Biochemist: How does a small protein grip a site that mixes greasy side chains, polar groups and a strand's backbone, when every polar atom it buries needs a partner? The target is a DUF6329 domain-containing protein from Bacillota.

Target: MGSISLEDFAQAEITAVKFSSPYLDGLLPLDTITVEDANTLALCLQEMEQEDGELMKFCAVLEVEQPGAFTEAVSIAMDRDDYELVPEDMDEYGKQVLRRTGADDEVIDTIDGYMDFSRLGEDSMAEDGVRRTEFGLARRLSKPFPPAPEIGQAMM

Starting minibinder: NSSKVINYILAPIKLKGKPFRAIFLGGEIISFEPIPEDKEEKEIEEFISNLPSKEELKELIKKAPENQKEFLELLKKLKQ

Co-folded model of the target and the binder:
Amino acid sequence: MGSISLEDFAQAEITAVKFSSPYLDGLLPLDTITVEDANTLALCLQEMEQEDGELMKFCAVLEVEQPGAFTEAVSIAMDRDDYELVPEDMDEYGKQVLRRTGADDEVIDTIDGYMDFSRLGEDSMAEDGVRRTEFGLARRLSKPFPPAPEIGQAMM
Amino acid sequence: NSSKVINYILAPIKLKGKPFRAIFLGGEIISFEPIPEDKEEKEIEEFISNLPSKEELKELIKKAPENQKEFLELLKKLKQ
């Protein structure tokens, strides 16, 4: 019988995974997967369950980033606070954009009805790099996502 | 409450040509079982793919510290 070391276990590779959550199916590259990365991802997934919307945010970001390796997907999970879901309601997004400048809820309530928050939200989408995905609208805080490819324009 | 969603990862792991079924939850391996090699390919595939029931998962979580100790002892035996 051959011997197996703890180093062999730490360096073992995984070529197939099944997630208990079906939303993750097809979103992660299943190239060379280490035990360490699988374990780290499972920790991140548990942390995401503690806050509403975190798993959907992760799925949306994976759709946009399309990481080329499993370890890159794990890095995204670890750095998930660099991303946020954007509300589909552009009136609500416009209010969020204004809050970024320091406006509190009292200010927003005071000018509600005088400002077109929906227009502000829509105008802010391109500058903020907001991307539409199957799981919602997502943006990256540190560096806005680049614009989506214009393939549809070329085909019309 | 029973509405809590538990996210875990089930994966086959090959260690020096010997296959094992592992379940990762919350930064721990909570299950690590040899995959029977004397079974047909379909039976092995089903074993690898079969998610535990909620009751089975609760039992695995309760046994996780003991399972990890038994796993380490298994590794020591396999090293001999």

Structural biologist: The starting binder pairs its backbone with target K18 and S20, sets I9 among target V17, F19, L41, A42 and L45, and gathers several hydrophobic residues around target F9. All structures and outcomes here are computational estimates, not measurements.

Biochemist: Is I13Q/F71Y in the binder tolerated without loss of affinity?

Structural biologist: No, predicted affinity falls sharply. Strand residue I13 meets target I14 and V35, and helical F71 meets target F9; the variant cannot be placed reliably. Both changes add polarity at greasy contacts, so either could be responsible.

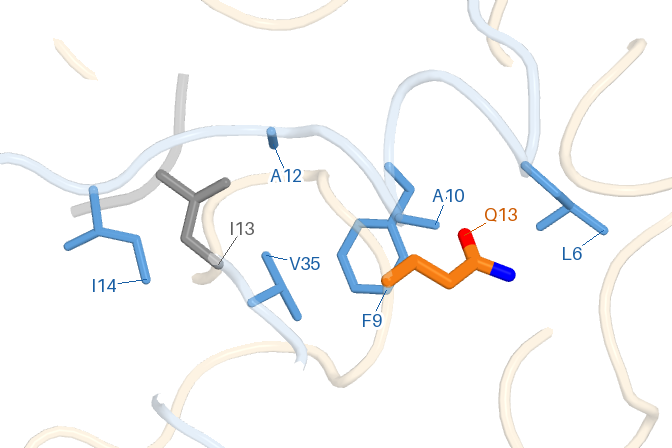
I13Q overlaid on the earlier pose near target F9, I14 and V35, with the old side chain gray, the new orange and target residues blue. Here and below, any dashes link polar atoms that lie close in one sampled model; the discussion ignores those that don't recur across predictions.

Biochemist: Give me a call on L25Y: keep, cut, or indifferent?

Structural biologist: Keep; predicted binding improves, making this the current lead. On the binder's second strand, leucine only grazes target A42 and Q46. Tyrosine rests against Q46, and its reach and polar tip probably suit that surface, although binder I13 and F71 lose some contacts.

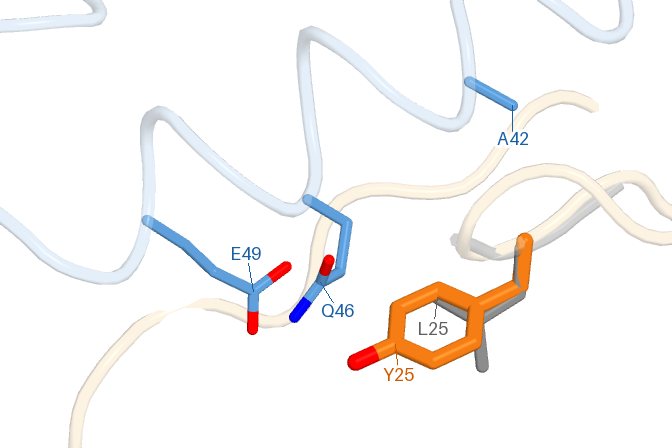
L25Y beside target A42, Q46 and E49.

Biochemist: Can you tell me whether G27T/I48Y improves or worsens binding?

Structural biologist: It greatly worsens predicted binding, leaving no dependable pose. In the current lead, loop residue G27 hydrogen-bonds through its backbone to target N39, and helical I48 touches target K18. Threonine may strain the loop, or tyrosine may be too bulky.

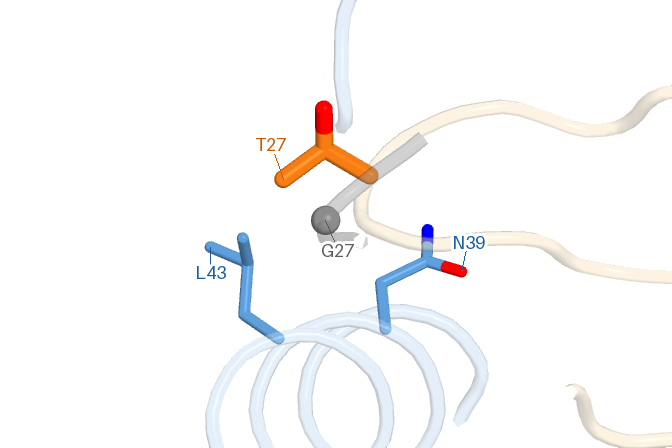
G27T near target N39 and L43.

Biochemist: Is I6R tolerated?

Structural biologist: No, modelled affinity drops. Either loop residue makes a backbone hydrogen bond to target S20, and arginine adds no steady contact. Binder Y25 gains target E49 while binder L75 loses target F9, but the cause is unclear.

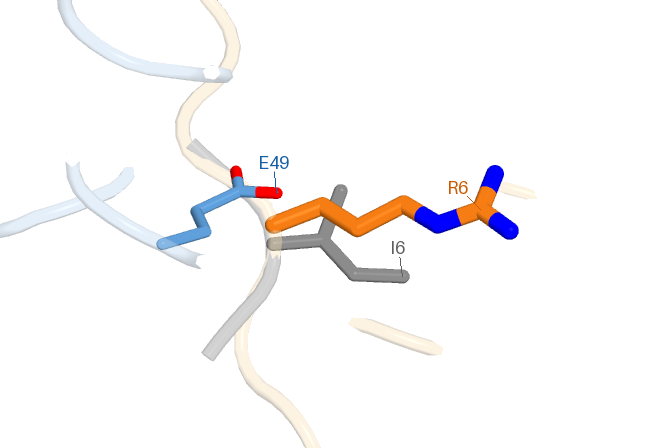
I6R near target E49.

Biochemist: Keep or cut Y8G/A11F?

Structural biologist: Cut; computed binding is much worse, and the binder's position becomes uncertain. Y8 lies against target S20 and pairs with its backbone, while strand residue A11 touches target I14. Glycine could loosen the pairing, or phenylalanine could crowd it.

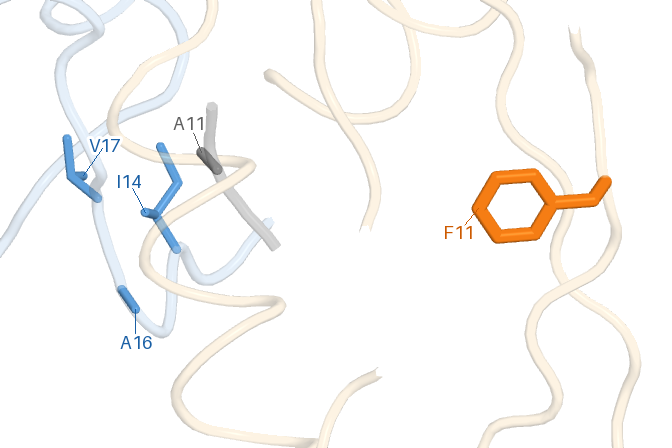
A11F overlaid on the earlier pose near target I14, A16 and V17.

Biochemist: Does N7E/Y8E/E28N help or hurt?

Structural biologist: It hurts badly in the prediction, with no trustworthy arrangement emerging. Binder N7 contacts target L45 and E49, Y8 holds target S20, and E28's backbone bonds to target N39. Adjacent new carboxylates near an acidic target residue may be the trouble.

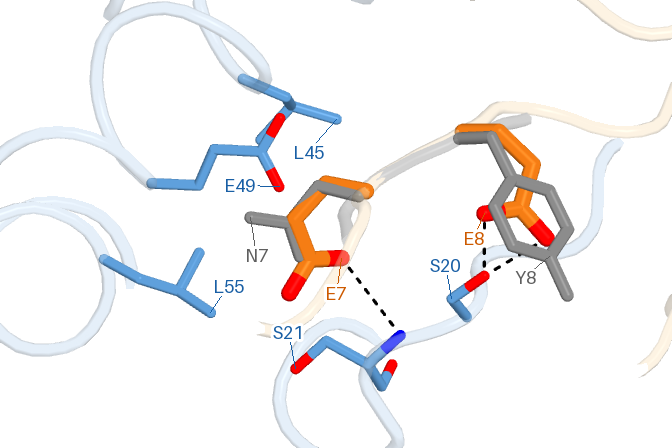
N7E/Y8E near target S20, L45 and E49.

Biochemist: Is N7E tolerated alone?

Structural biologist: No, predicted affinity declines, though less steeply. This loop position gives up its contact with target L45 and its backbone hydrogen bond to target E49, and merely brushes target S20. Repulsion from E49 is a plausible reason.

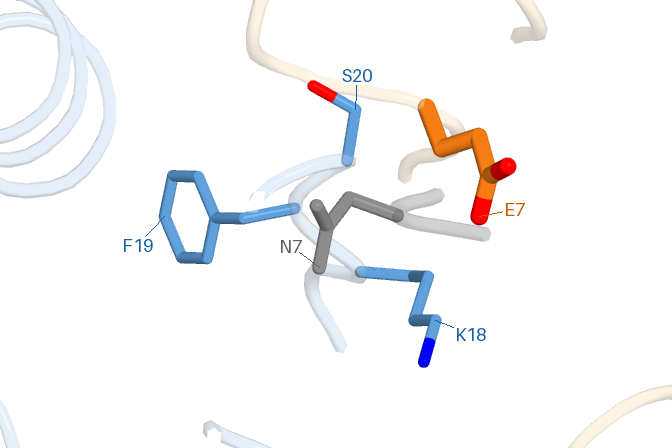
N7E near target K18, F19 and S20, with the old binder overlaid on the new pose.

Biochemist: What is your call on K4R/N7Q?

Structural biologist: Keep; modelled binding improves, and this becomes the current lead. Loop residue K4 has no steady partner, whereas arginine forms a salt bridge with target D52. Glutamine retains asparagine's hold on target L45 and E49, and rests against E49 too. Both seem suited to this acidic patch, but their contributions cannot be separated.

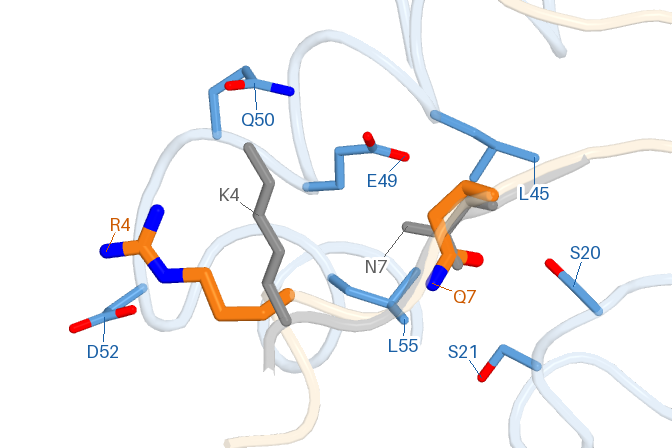
K4R/N7Q near target L45, E49 and D52.

Biochemist: Does S3D/G27D improve or worsen binding?

Structural biologist: It worsens predicted binding severely, and no convincing pose remains. Loop residue S3 skims target E49, E51 and D52, which could repel aspartate. Replacing G27 may also disturb its backbone bond to target N39.

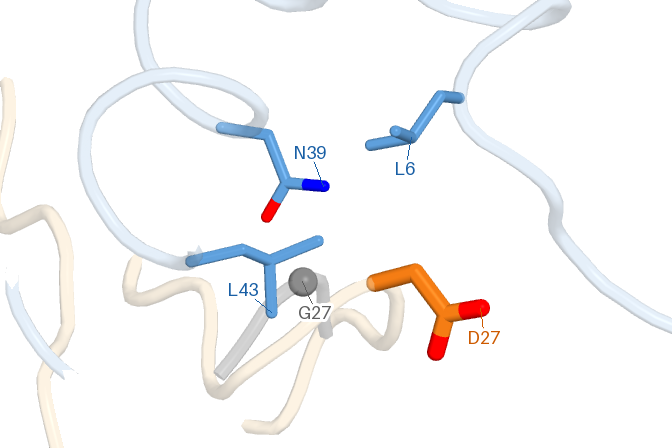
G27D near target L6, N39 and L43.

Biochemist: Does affinity survive S2R/Q68L?

Structural biologist: Some is lost, by this estimate. Loop residue S2 faintly touches target Y23 and M56, and helical Q68 lies against target I4. Neither replacement finds a lasting partner, so the lost contacts may account for it.

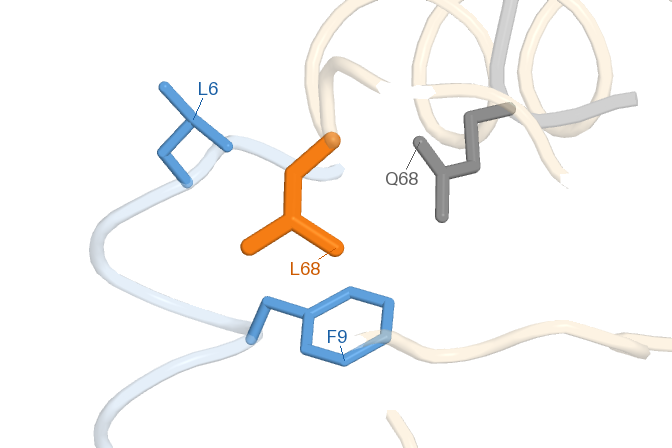
Q68L near target L6 and F9, with the old binder overlaid on the new pose.

Biochemist: Keep, cut, or indifferent on P12A/P19M?

Structural biologist: Keep; computed binding improves, giving a new current lead. P12 touches target A16, but proline has no backbone NH to donate. Alanine has one, and pairs with the backbone of target T15 and A16. On the neighbouring binder strand, methionine reaches target T15, where P19 had no steady contact. Longer strand pairing is an attractive explanation, though either change may contribute.

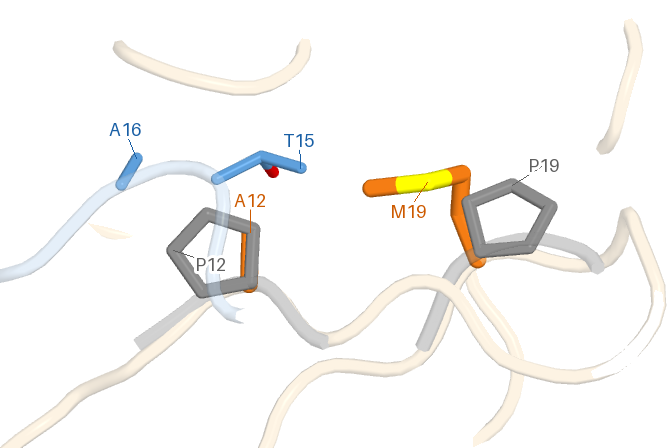
P12A/P19M beside target T15 and A16.

Biochemist: Does L15F help or hurt?

Structural biologist: It hurts predicted binding. Leucine, on the binder's first strand, fits against target F9 and A12; phenylalanine keeps only A12, and some contacts elsewhere disappear. The rigid ring probably fits this spot less well.

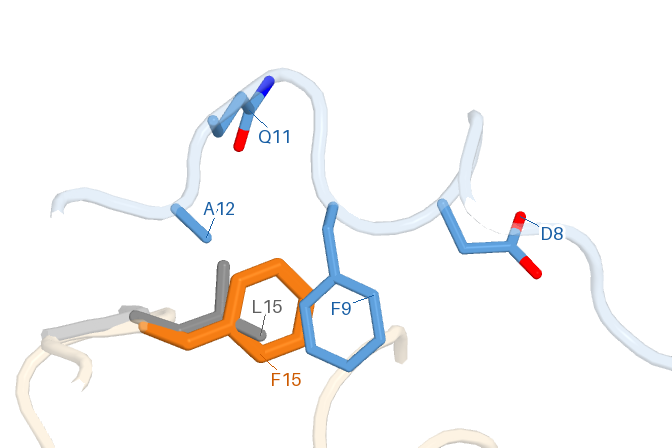
L15F near target D8, F9, Q11 and A12.

Biochemist: Is V5P/I48L tolerated?

Structural biologist: Yes, with predicted affinity about unchanged, so the current lead stands. Loop position 5 only grazes the target either way. Helical I48 rests on target A16, while leucine just skims A16 and K18, apparently at little net cost.

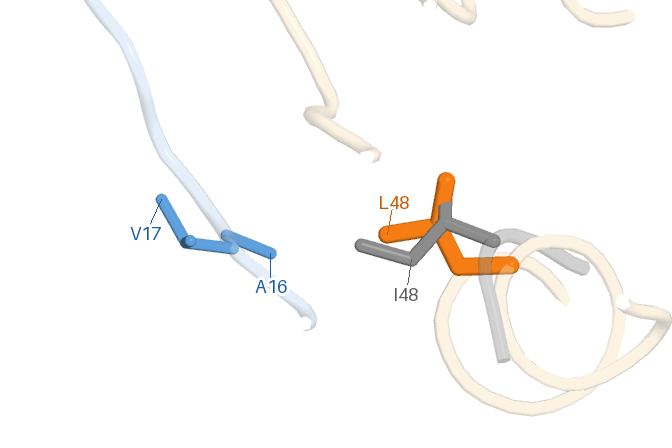
I48L near target A16 and V17.

Biochemist: Your call on L15E/P65I?

Structural biologist: Cut; modelled binding is far worse. Glutamate still meets target F9 and A12, as leucine does, and helical position 65 has no steady contact either way. Binder A12 loses a hydrogen bond to target T15, and binder I29 loses target F9. Putting charge against a greasy patch is the likely cost, though P65I may contribute.

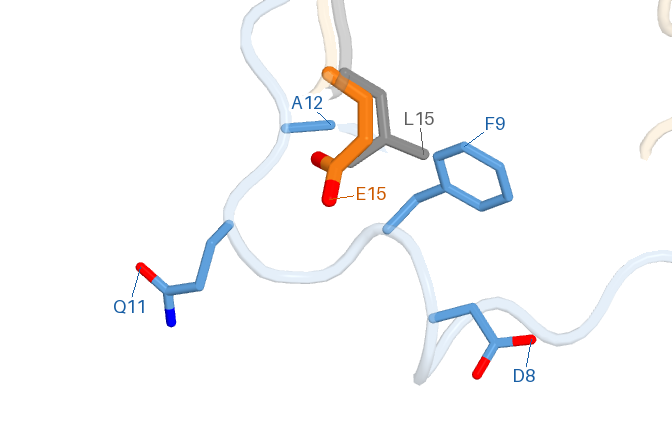
L15E near target D8, F9, Q11 and A12.

Biochemist: Does I6R/E40A/L72A improve or worsen binding?

Structural biologist: It improves predicted binding and becomes the current lead. Position 6 keeps its backbone bond to target S20, and arginine now leans against target E49. Helical position 40 has no steady contact before or after, while helical position 72 still skims target S3 and I4 but no longer D8. Elsewhere, binder I13 regains target V35, and binder Y25 reaches target E49. Since I6R alone fares worse on an earlier lead, the gain may depend on its companions or the intervening changes.

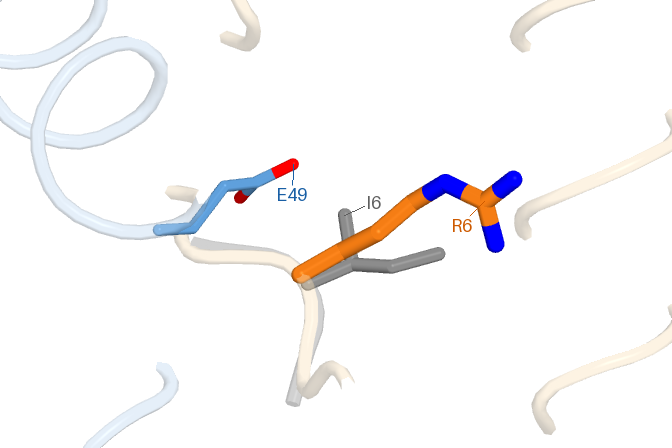
I6R beside target E49.

Biochemist: Is R6S/F32Y tolerated?

Structural biologist: No, predicted affinity drops steeply. Serine keeps the backbone bond to target S20 but loses target E49. On the third strand, F32 touches target F9, whereas tyrosine meets target I4 instead. Binder L15 also loses F9, and binder Y25 loses E49. Both regions are disturbed, so neither change can be singled out.

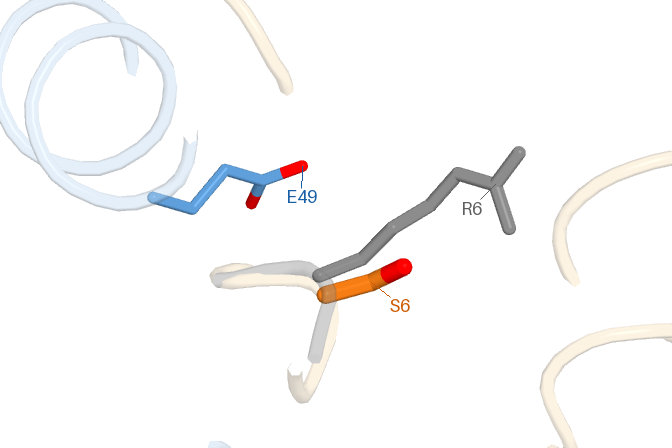
R6S near target E49.

Biochemist: Which design is best overall?

Structural biologist: The one carrying K4R/I6R/N7Q/P12A/P19M/L25Y/E40A/L72A. Its predicted binding is far better than the starting design's, and its interface is modelled with confidence.

Final sequence: NSSRVRQYILAAIKLKGKMFRAIFYGGEIISFEPIPEDKAEKEIEEFISNLPSKEELKELIKKAPENQKEFAELLKKLKQ

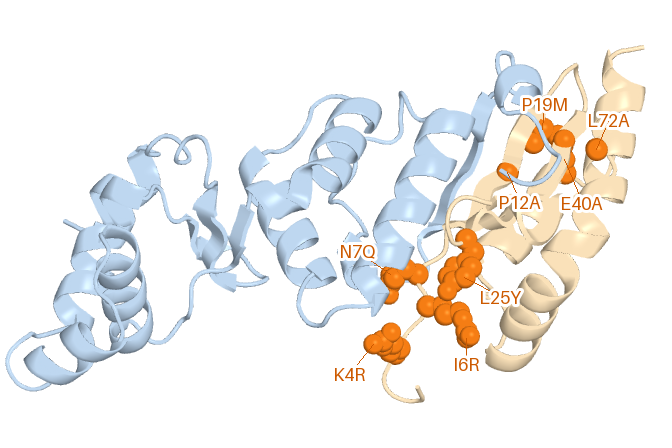
The final complex, with the target pale blue, the binder pale orange and side chains that differ from the start as orange spheres.

Biochemist: So what does this target want from a binder?

Structural biologist: The predictions favor continuous backbone pairing, from binder Y8, L10, A12 and K14 to target S20, K18, A16, T15 and E13, with a residue at 12 that can donate a hydrogen bond.

They favor hydrophobic side chains around that pairing: binder I9 against target F19, L41, A42 and L45; binder I13 and F24 against target V35; and binder L15, I29, F32 and L75 around target F9. At 15, leucine does better than phenylalanine.

Near target Q46 and E49, they favor tyrosine at binder position 25, a neutral amide at 7 and, in the final context, arginine at 6. They disfavor negative charge at 7. Replacing G27 or adding polarity at the greasy contacts also looks risky, though that evidence comes only from combined changes.